User: My target is the Costars domain-containing protein from Discosea, and my binder is a 63-residue minibinder.
Target sequence: MCDYDVDHEVKLVQYHMKRLGKDAGNGTWTITFGEFFNDKDVEQIFESLVGSLKAAKRRGCIDFPGQLLLMPTHKDVVLTLKVPLPDGEIPHDPKPAK
Starting binder sequence: NHHLTPAEKLRRKIEAMRMILKQVPKLFRFRIREYPGNPEILRREFRETIEEVLKIFKNILNQ
Nobody has measured binding here; the structures and the effects of mutations alike are computed by a structure prediction model. The first mutation is Phe30His, in helix 1 of the binder. The model finds no reliable placement for the starting design, so Phe30 has no contacts to list. What does Phe30His do to affinity for the target?

Reply: It raises it, by a large predicted margin, and this variant becomes the current lead. His30 is now placed against the target's Tyr4, Ser48 and Gly51, with a hydrogen bond to the target's Glu9. A likely reason is that histidine offers a polar partner to that acid, which phenylalanine cannot.

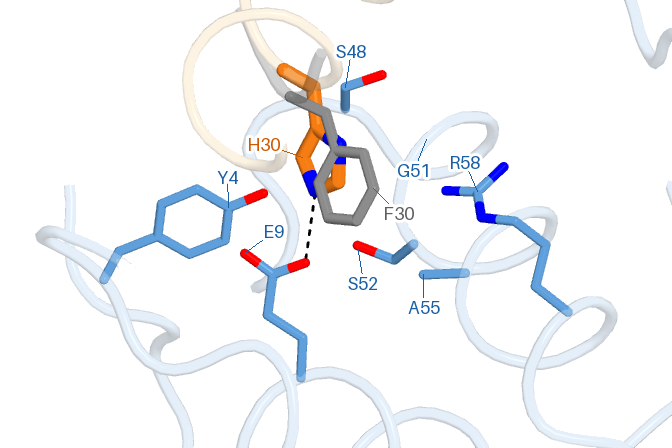
Phe30His in close-up, with the old side chain in gray, the new one in orange and target residues including Tyr4, Glu9, Ser48 and Gly51 in blue. Dashes in these pictures mark polar contacts in a single prediction; some don't hold up in repeat predictions, and the text doesn't count them.

User: Next is Ile20Val, also in helix 1. In the current lead, Ile20 rests against the target's Leu70. Does Ile20Val impair binding of this binder to the target?

Reply: Yes, predicted binding is badly impaired, so the current lead stays as it was. Val20 still meets Leu70, so the contact is not lost outright. Valine is smaller than isoleucine, and probably covers less of this greasy surface.

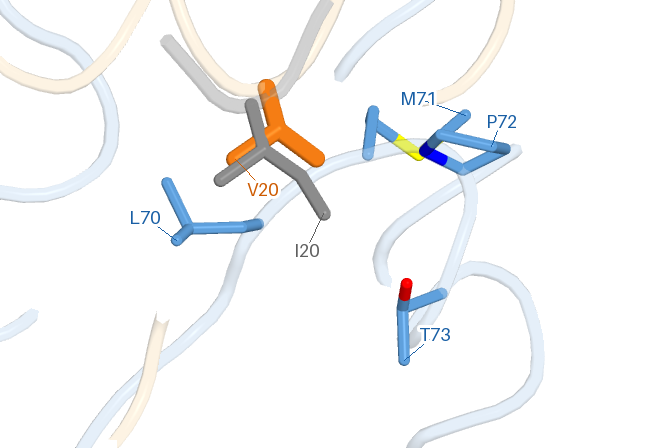
Ile20Val in close-up, with the target's Leu70, Met71, Pro72 and Thr73.

User: Lys26 of the binder, in helix 1, makes only slight contact with the target's Glu47 and Ser48. Would ordering Lys26Ala give me a better binder than I have now?

Reply: No, a much worse binder, by the prediction; the lead is unchanged. Ala26 keeps only a faint contact with Ser48, and the binder's Val24 loses its contact with the target's Leu70. Removing a positive charge near the acidic Glu47 may be part of the cost, even though the lysine's own contacts were light.

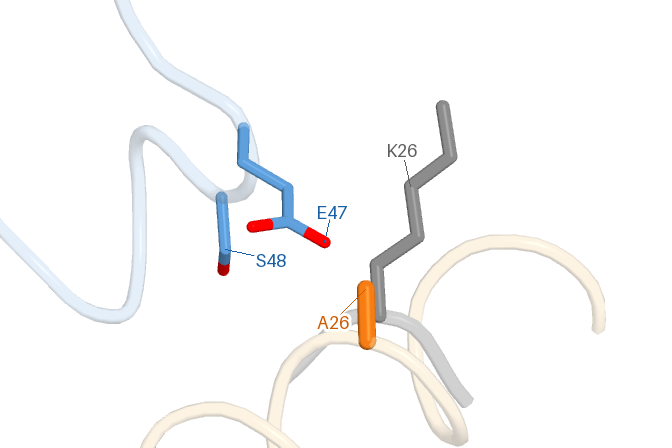
Lys26Ala in close-up, with the target's Glu47 and Ser48.

User: Glu34 lies further along helix 1. It sits against the target's Tyr4 and Val6 and forms a salt bridge with the target's Arg58. What does Glu34Trp do to affinity?

Reply: It reduces it sharply, according to the model, and the lead stays. Trp34 has no dependable placement, so no new contacts can be named. Tryptophan carries no charge to pair with Arg58, which probably matters here.

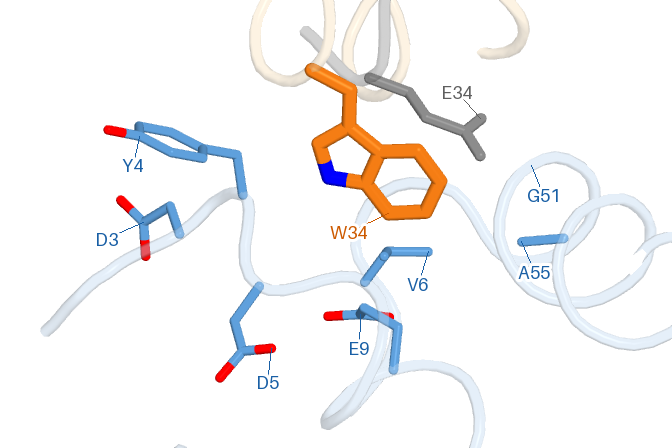
Glu34Trp in close-up, with target residues including Tyr4, Val6, Glu9 and Ala55.

User: Tyr35 is in the loop after helix 1 and has no lasting contact with the target. Does Tyr35Met impair binding?

Reply: No; predicted binding is left about where it was, and the mutation is not carried forward. Met35 has no lasting contact with the target either, which fits the small effect.

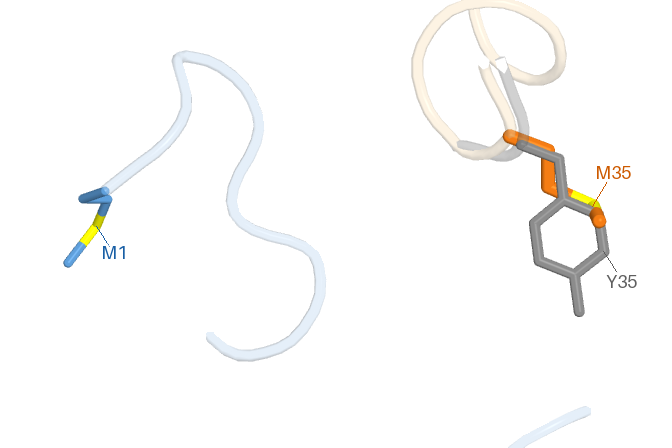
Tyr35Met in close-up, with the target's Met1.

User: Back to Glu34, which in the current lead still touches the target's Tyr4 and Val6 and pairs with Arg58. Would ordering Glu34Pro give me a better binder?

Reply: No, a far worse one is expected, and the lead does not change. Pro34 makes no lasting contact. Elsewhere, the binder's Val24 loses Leu70, and His30 loses both its hydrogen bond to Glu9 and its contact with Ser48. Like tryptophan, proline cannot supply the negative charge that faces Arg58; it also tends to disrupt helices, which may add to the damage.

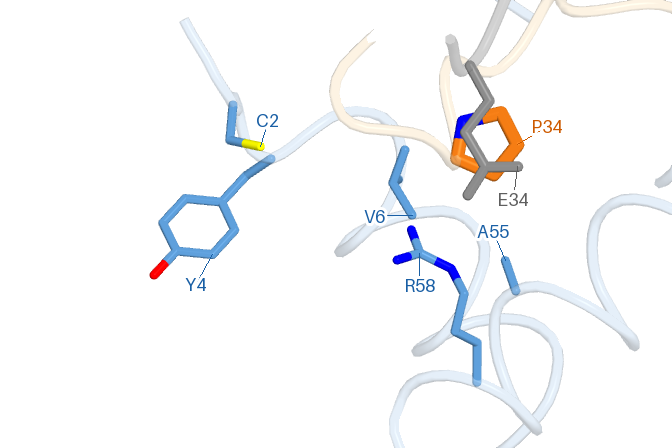
Glu34Pro in close-up, with target residues including Tyr4, Val6, Ala55 and Arg58.

User: Now helix 2 of the binder, where Asn59 has no lasting contact with the target. What does Asn59Asp do to affinity?

Reply: It raises it, in the model's estimate, by a clear but not large step, and Asn59Asp joins Phe30His in the current lead. Asp59 itself still touches nothing on the target. The binder's Tyr35 gains a hydrogen bond to the target's Arg58, while Val24 loses its contact with Leu70. These changes do not explain how a mutation at position 59 helps, so the cause stays open.

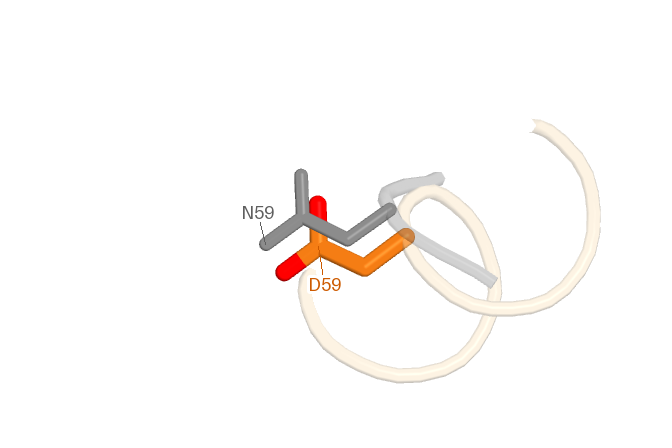
Asn59Asp in close-up, with no target residue near enough to be drawn.

User: His3 is in the loop at the start of the binder, with no lasting contact with the target. Does His3Asn impair binding?

Reply: No; the prediction is essentially unchanged, and the lead keeps His3. Asn3 has no lasting contact either, so a swap between two polar residues here has little to act on.

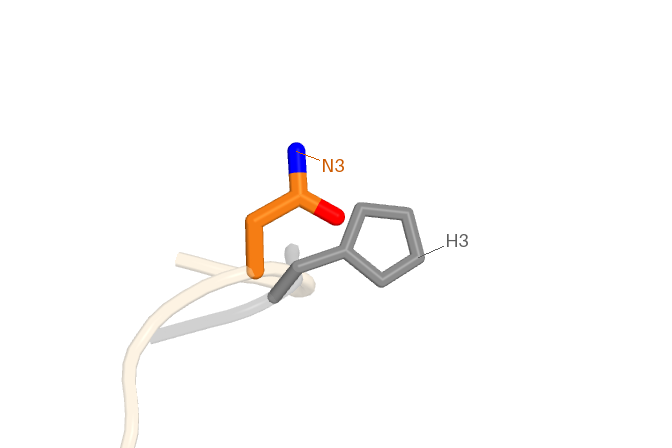
His3Asn in close-up, with no target residue near enough to be drawn.

User: Glu52, in helix 2, lies against the target's Leu68. Would ordering Glu52Ile give me a better binder than the current lead?

Reply: No, an equivalent binder, as far as the model can tell, so Glu52 stays. Ile52 keeps the contact with Leu68. Isoleucine should suit a leucine better than a charged residue does, but no gain shows in this variant.

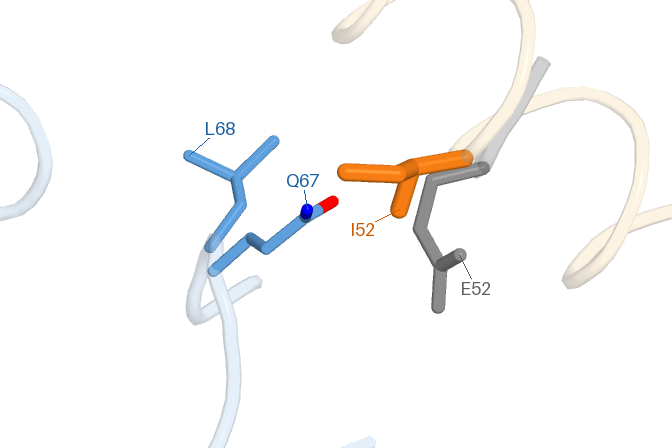
Glu52Ile in close-up, with the target's Gln67 and Leu68.

User: Ile56, one turn further along helix 2, packs against the target's Thr73. What does Ile56Val do to affinity?

Reply: It reduces it, the model predicts, by a plain margin, and the lead stands. Val56 still reaches Thr73. The likely loss is in bulk, since valine is the smaller hydrophobic residue.

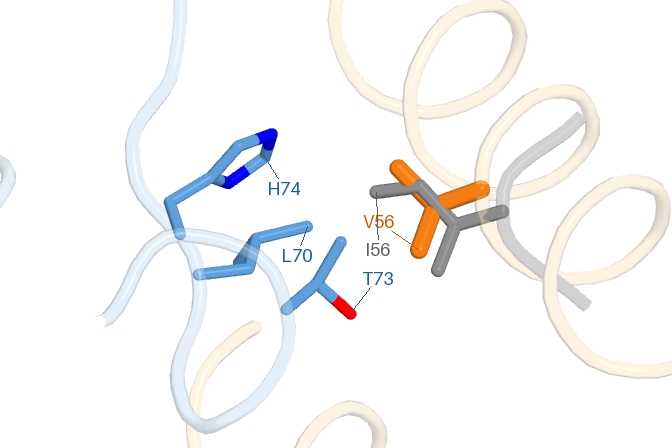
Ile56Val in close-up, with the target's Leu70, Thr73 and His74.

User: At the same position, with Ile56 again resting on the target's Thr73, does Ile56Thr impair binding?

Reply: Yes, and the predicted loss is large, greater than with valine; the lead is kept. Thr56 also still touches Thr73. Threonine is both smaller and more polar than isoleucine, so this site seems to reward greasy bulk rather than mere contact.

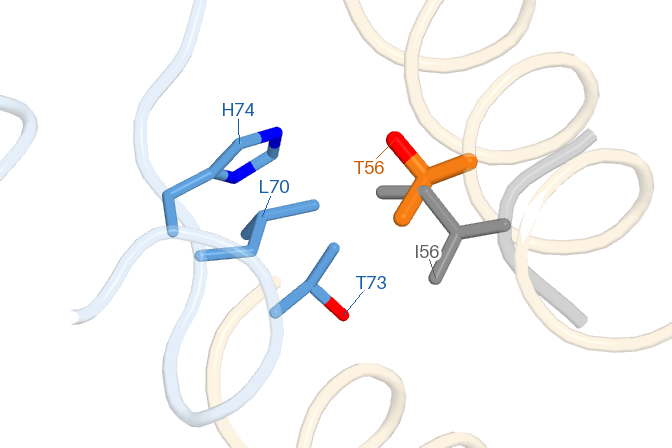
Ile56Thr in close-up, with the target's Leu70, Thr73 and His74.

User: Arg31 in helix 1 sits near the target's Arg58, positive charge beside positive charge. Would ordering Arg31Leu give me a better binder?

Reply: Yes, a better binder is predicted, by a clear margin, and Arg31Leu joins the current lead. Leu31 makes no lasting contact of its own. Around it, the binder's Lys26 now packs on the target's Glu47 and Ser48, and His30 trades its contact with Ser48 for a hydrogen bond to the backbone of Gly51. Relief of the repulsion from Arg58 is the probable reason.

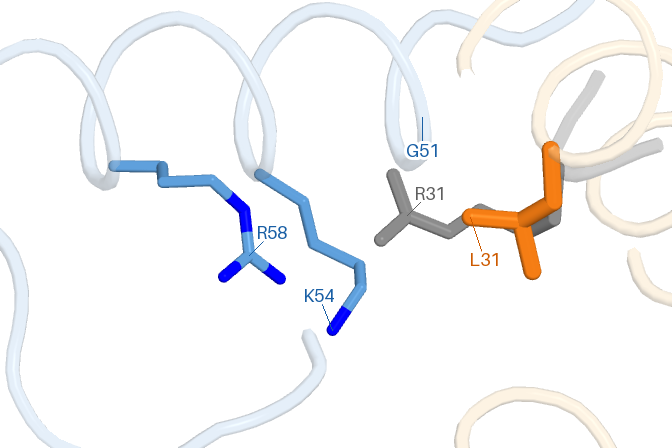
Arg31Leu in close-up, with the target's Gly51, Lys54 and Arg58.

User: Arg29, also in helix 1, forms a salt bridge with the target's Glu47. What does Arg29Lys do to affinity?

Reply: It leaves it about the same, by prediction, and Arg29 remains in the lead. Lys29 only grazes Glu47, and the binder's Lys26 loses its packing on that residue. Lysine does keep the positive charge near the acid, which may be why the weaker contacts cost so little.

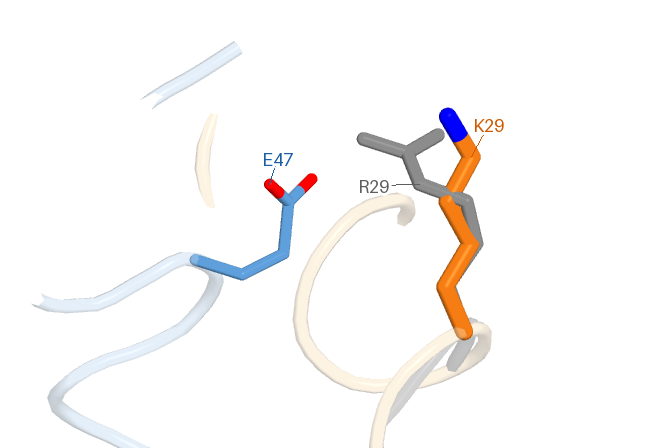
Arg29Lys in close-up, with the target's Glu47.

User: Ile20 comes up again, still packed on the target's Leu70. Does Ile20Asn impair binding?

Reply: Yes, severely, in the model's view, and the lead is unchanged. Asn20 still touches Leu70 and even gains a hydrogen bond to the target's Thr73, while the binder's Ile56 picks up a contact with Leu70. Against that, the binder's Met19 loses the target's Phe37 and Met71. A polar side chain probably suits this greasy patch poorly, and the new hydrogen bond does not make up for it.

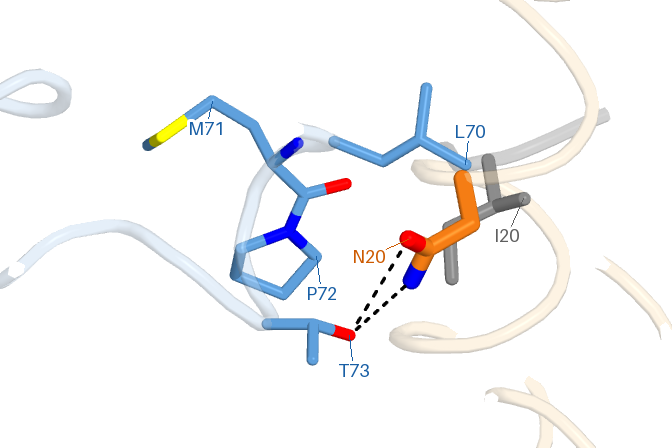
Ile20Asn in close-up, with the target's Leu70, Met71, Pro72 and Thr73.

User: Glu52Ile can be tried again, now that the lead carries Arg31Leu. Glu52 still lies against the target's Leu68. Would ordering it give me a better binder now?

Reply: Yes, a better binder is predicted this time, by a clear margin, and Glu52Ile enters the current lead. Ile52 keeps its contact with Leu68, and the binder's Leu27 now packs there too. Greasy side chains gathering on a leucine make a plausible reason, but the same mutation made no difference before Arg31Leu, so its benefit seems to depend on the background.

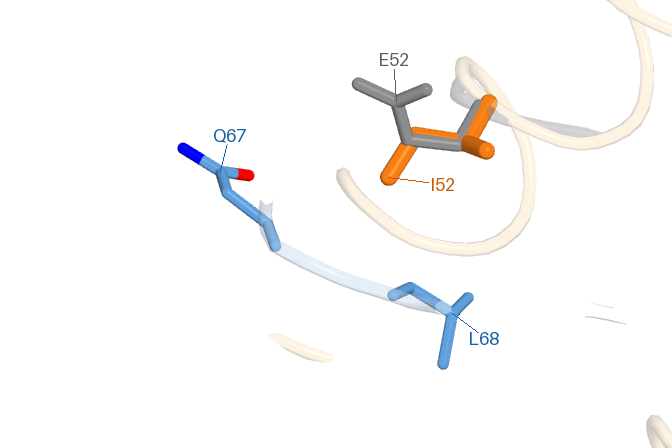
Glu52Ile in close-up in the newer background, with the target's Gln67 and Leu68.

User: Gln23, in helix 1, packs on the target's Leu70 and Met71 and hydrogen-bonds to the backbone of Met71. What does Gln23Trp do to affinity?

Reply: It reduces it heavily, the model predicts, so the lead stays. Trp23 packs on the target's Phe37 instead, giving up Leu70, Met71 and the hydrogen bond. The binder's Lys26 also loses Ser48, and His30 loses Val6. One aromatic contact probably does not repay the loss of glutamine's polar link.

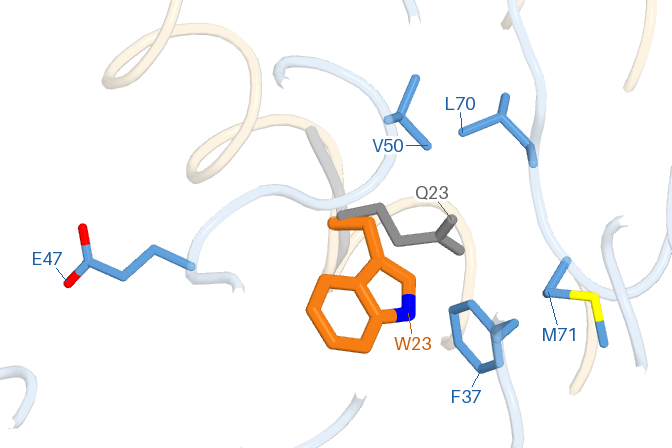
Gln23Trp in close-up, with target residues including Phe37, Leu70 and Met71.

User: Which design is the best overall, and what does this target want from a binder?

Reply: The best is the current lead, with Phe30His, Asn59Asp, Arg31Leu and Glu52Ile. It is predicted to be far better than the start, with a confident modelled interface.
Final binder sequence: NHHLTPAEKLRRKIEAMRMILKQVPKLFRHLIREYPGNPEILRREFRETIEIVLKIFKDILNQ

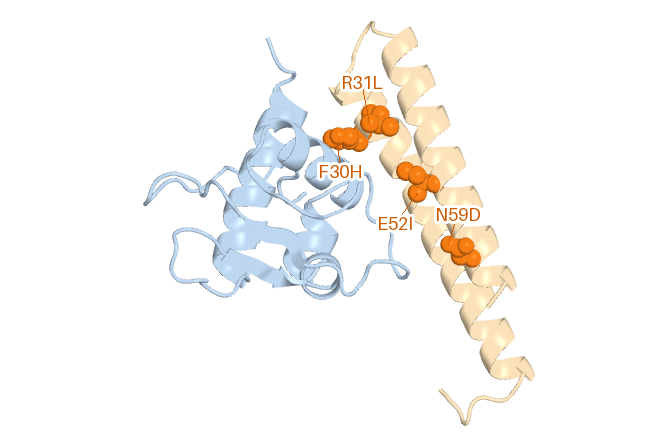
The whole final complex, with the target in pale blue, the binder in pale orange and the side chains that differ from the start as orange spheres.

The predictions favor a greasy face against the target's Leu68 to Thr73 loop. Position 20 wants isoleucine: valine and asparagine both cost a great deal while still touching Leu70. Position 56 also favors isoleucine over valine, and valine over threonine. Isoleucine at 52 helps only in the later background. Glutamine at 23 is the polar exception, and tryptophan is a poor substitute.

The other half of the interface favors matched charge. Glu34 faces Arg58, and neither tryptophan nor proline replaces it. Lys26 and Arg29 sit near Glu47; alanine at 26 is costly, while lysine serves about as well as arginine at 29. Histidine suits position 30, near Val6 and Gly51. At 31, avoid a positive charge beside Arg58; leucine is the only replacement tried.

Positions 3 and 35 tolerated the single swap each was given. Aspartate at 59 is favored for reasons the contacts do not show. Above all, keeping a contact is not enough: the size and polarity of the side chain making it appear to matter as well.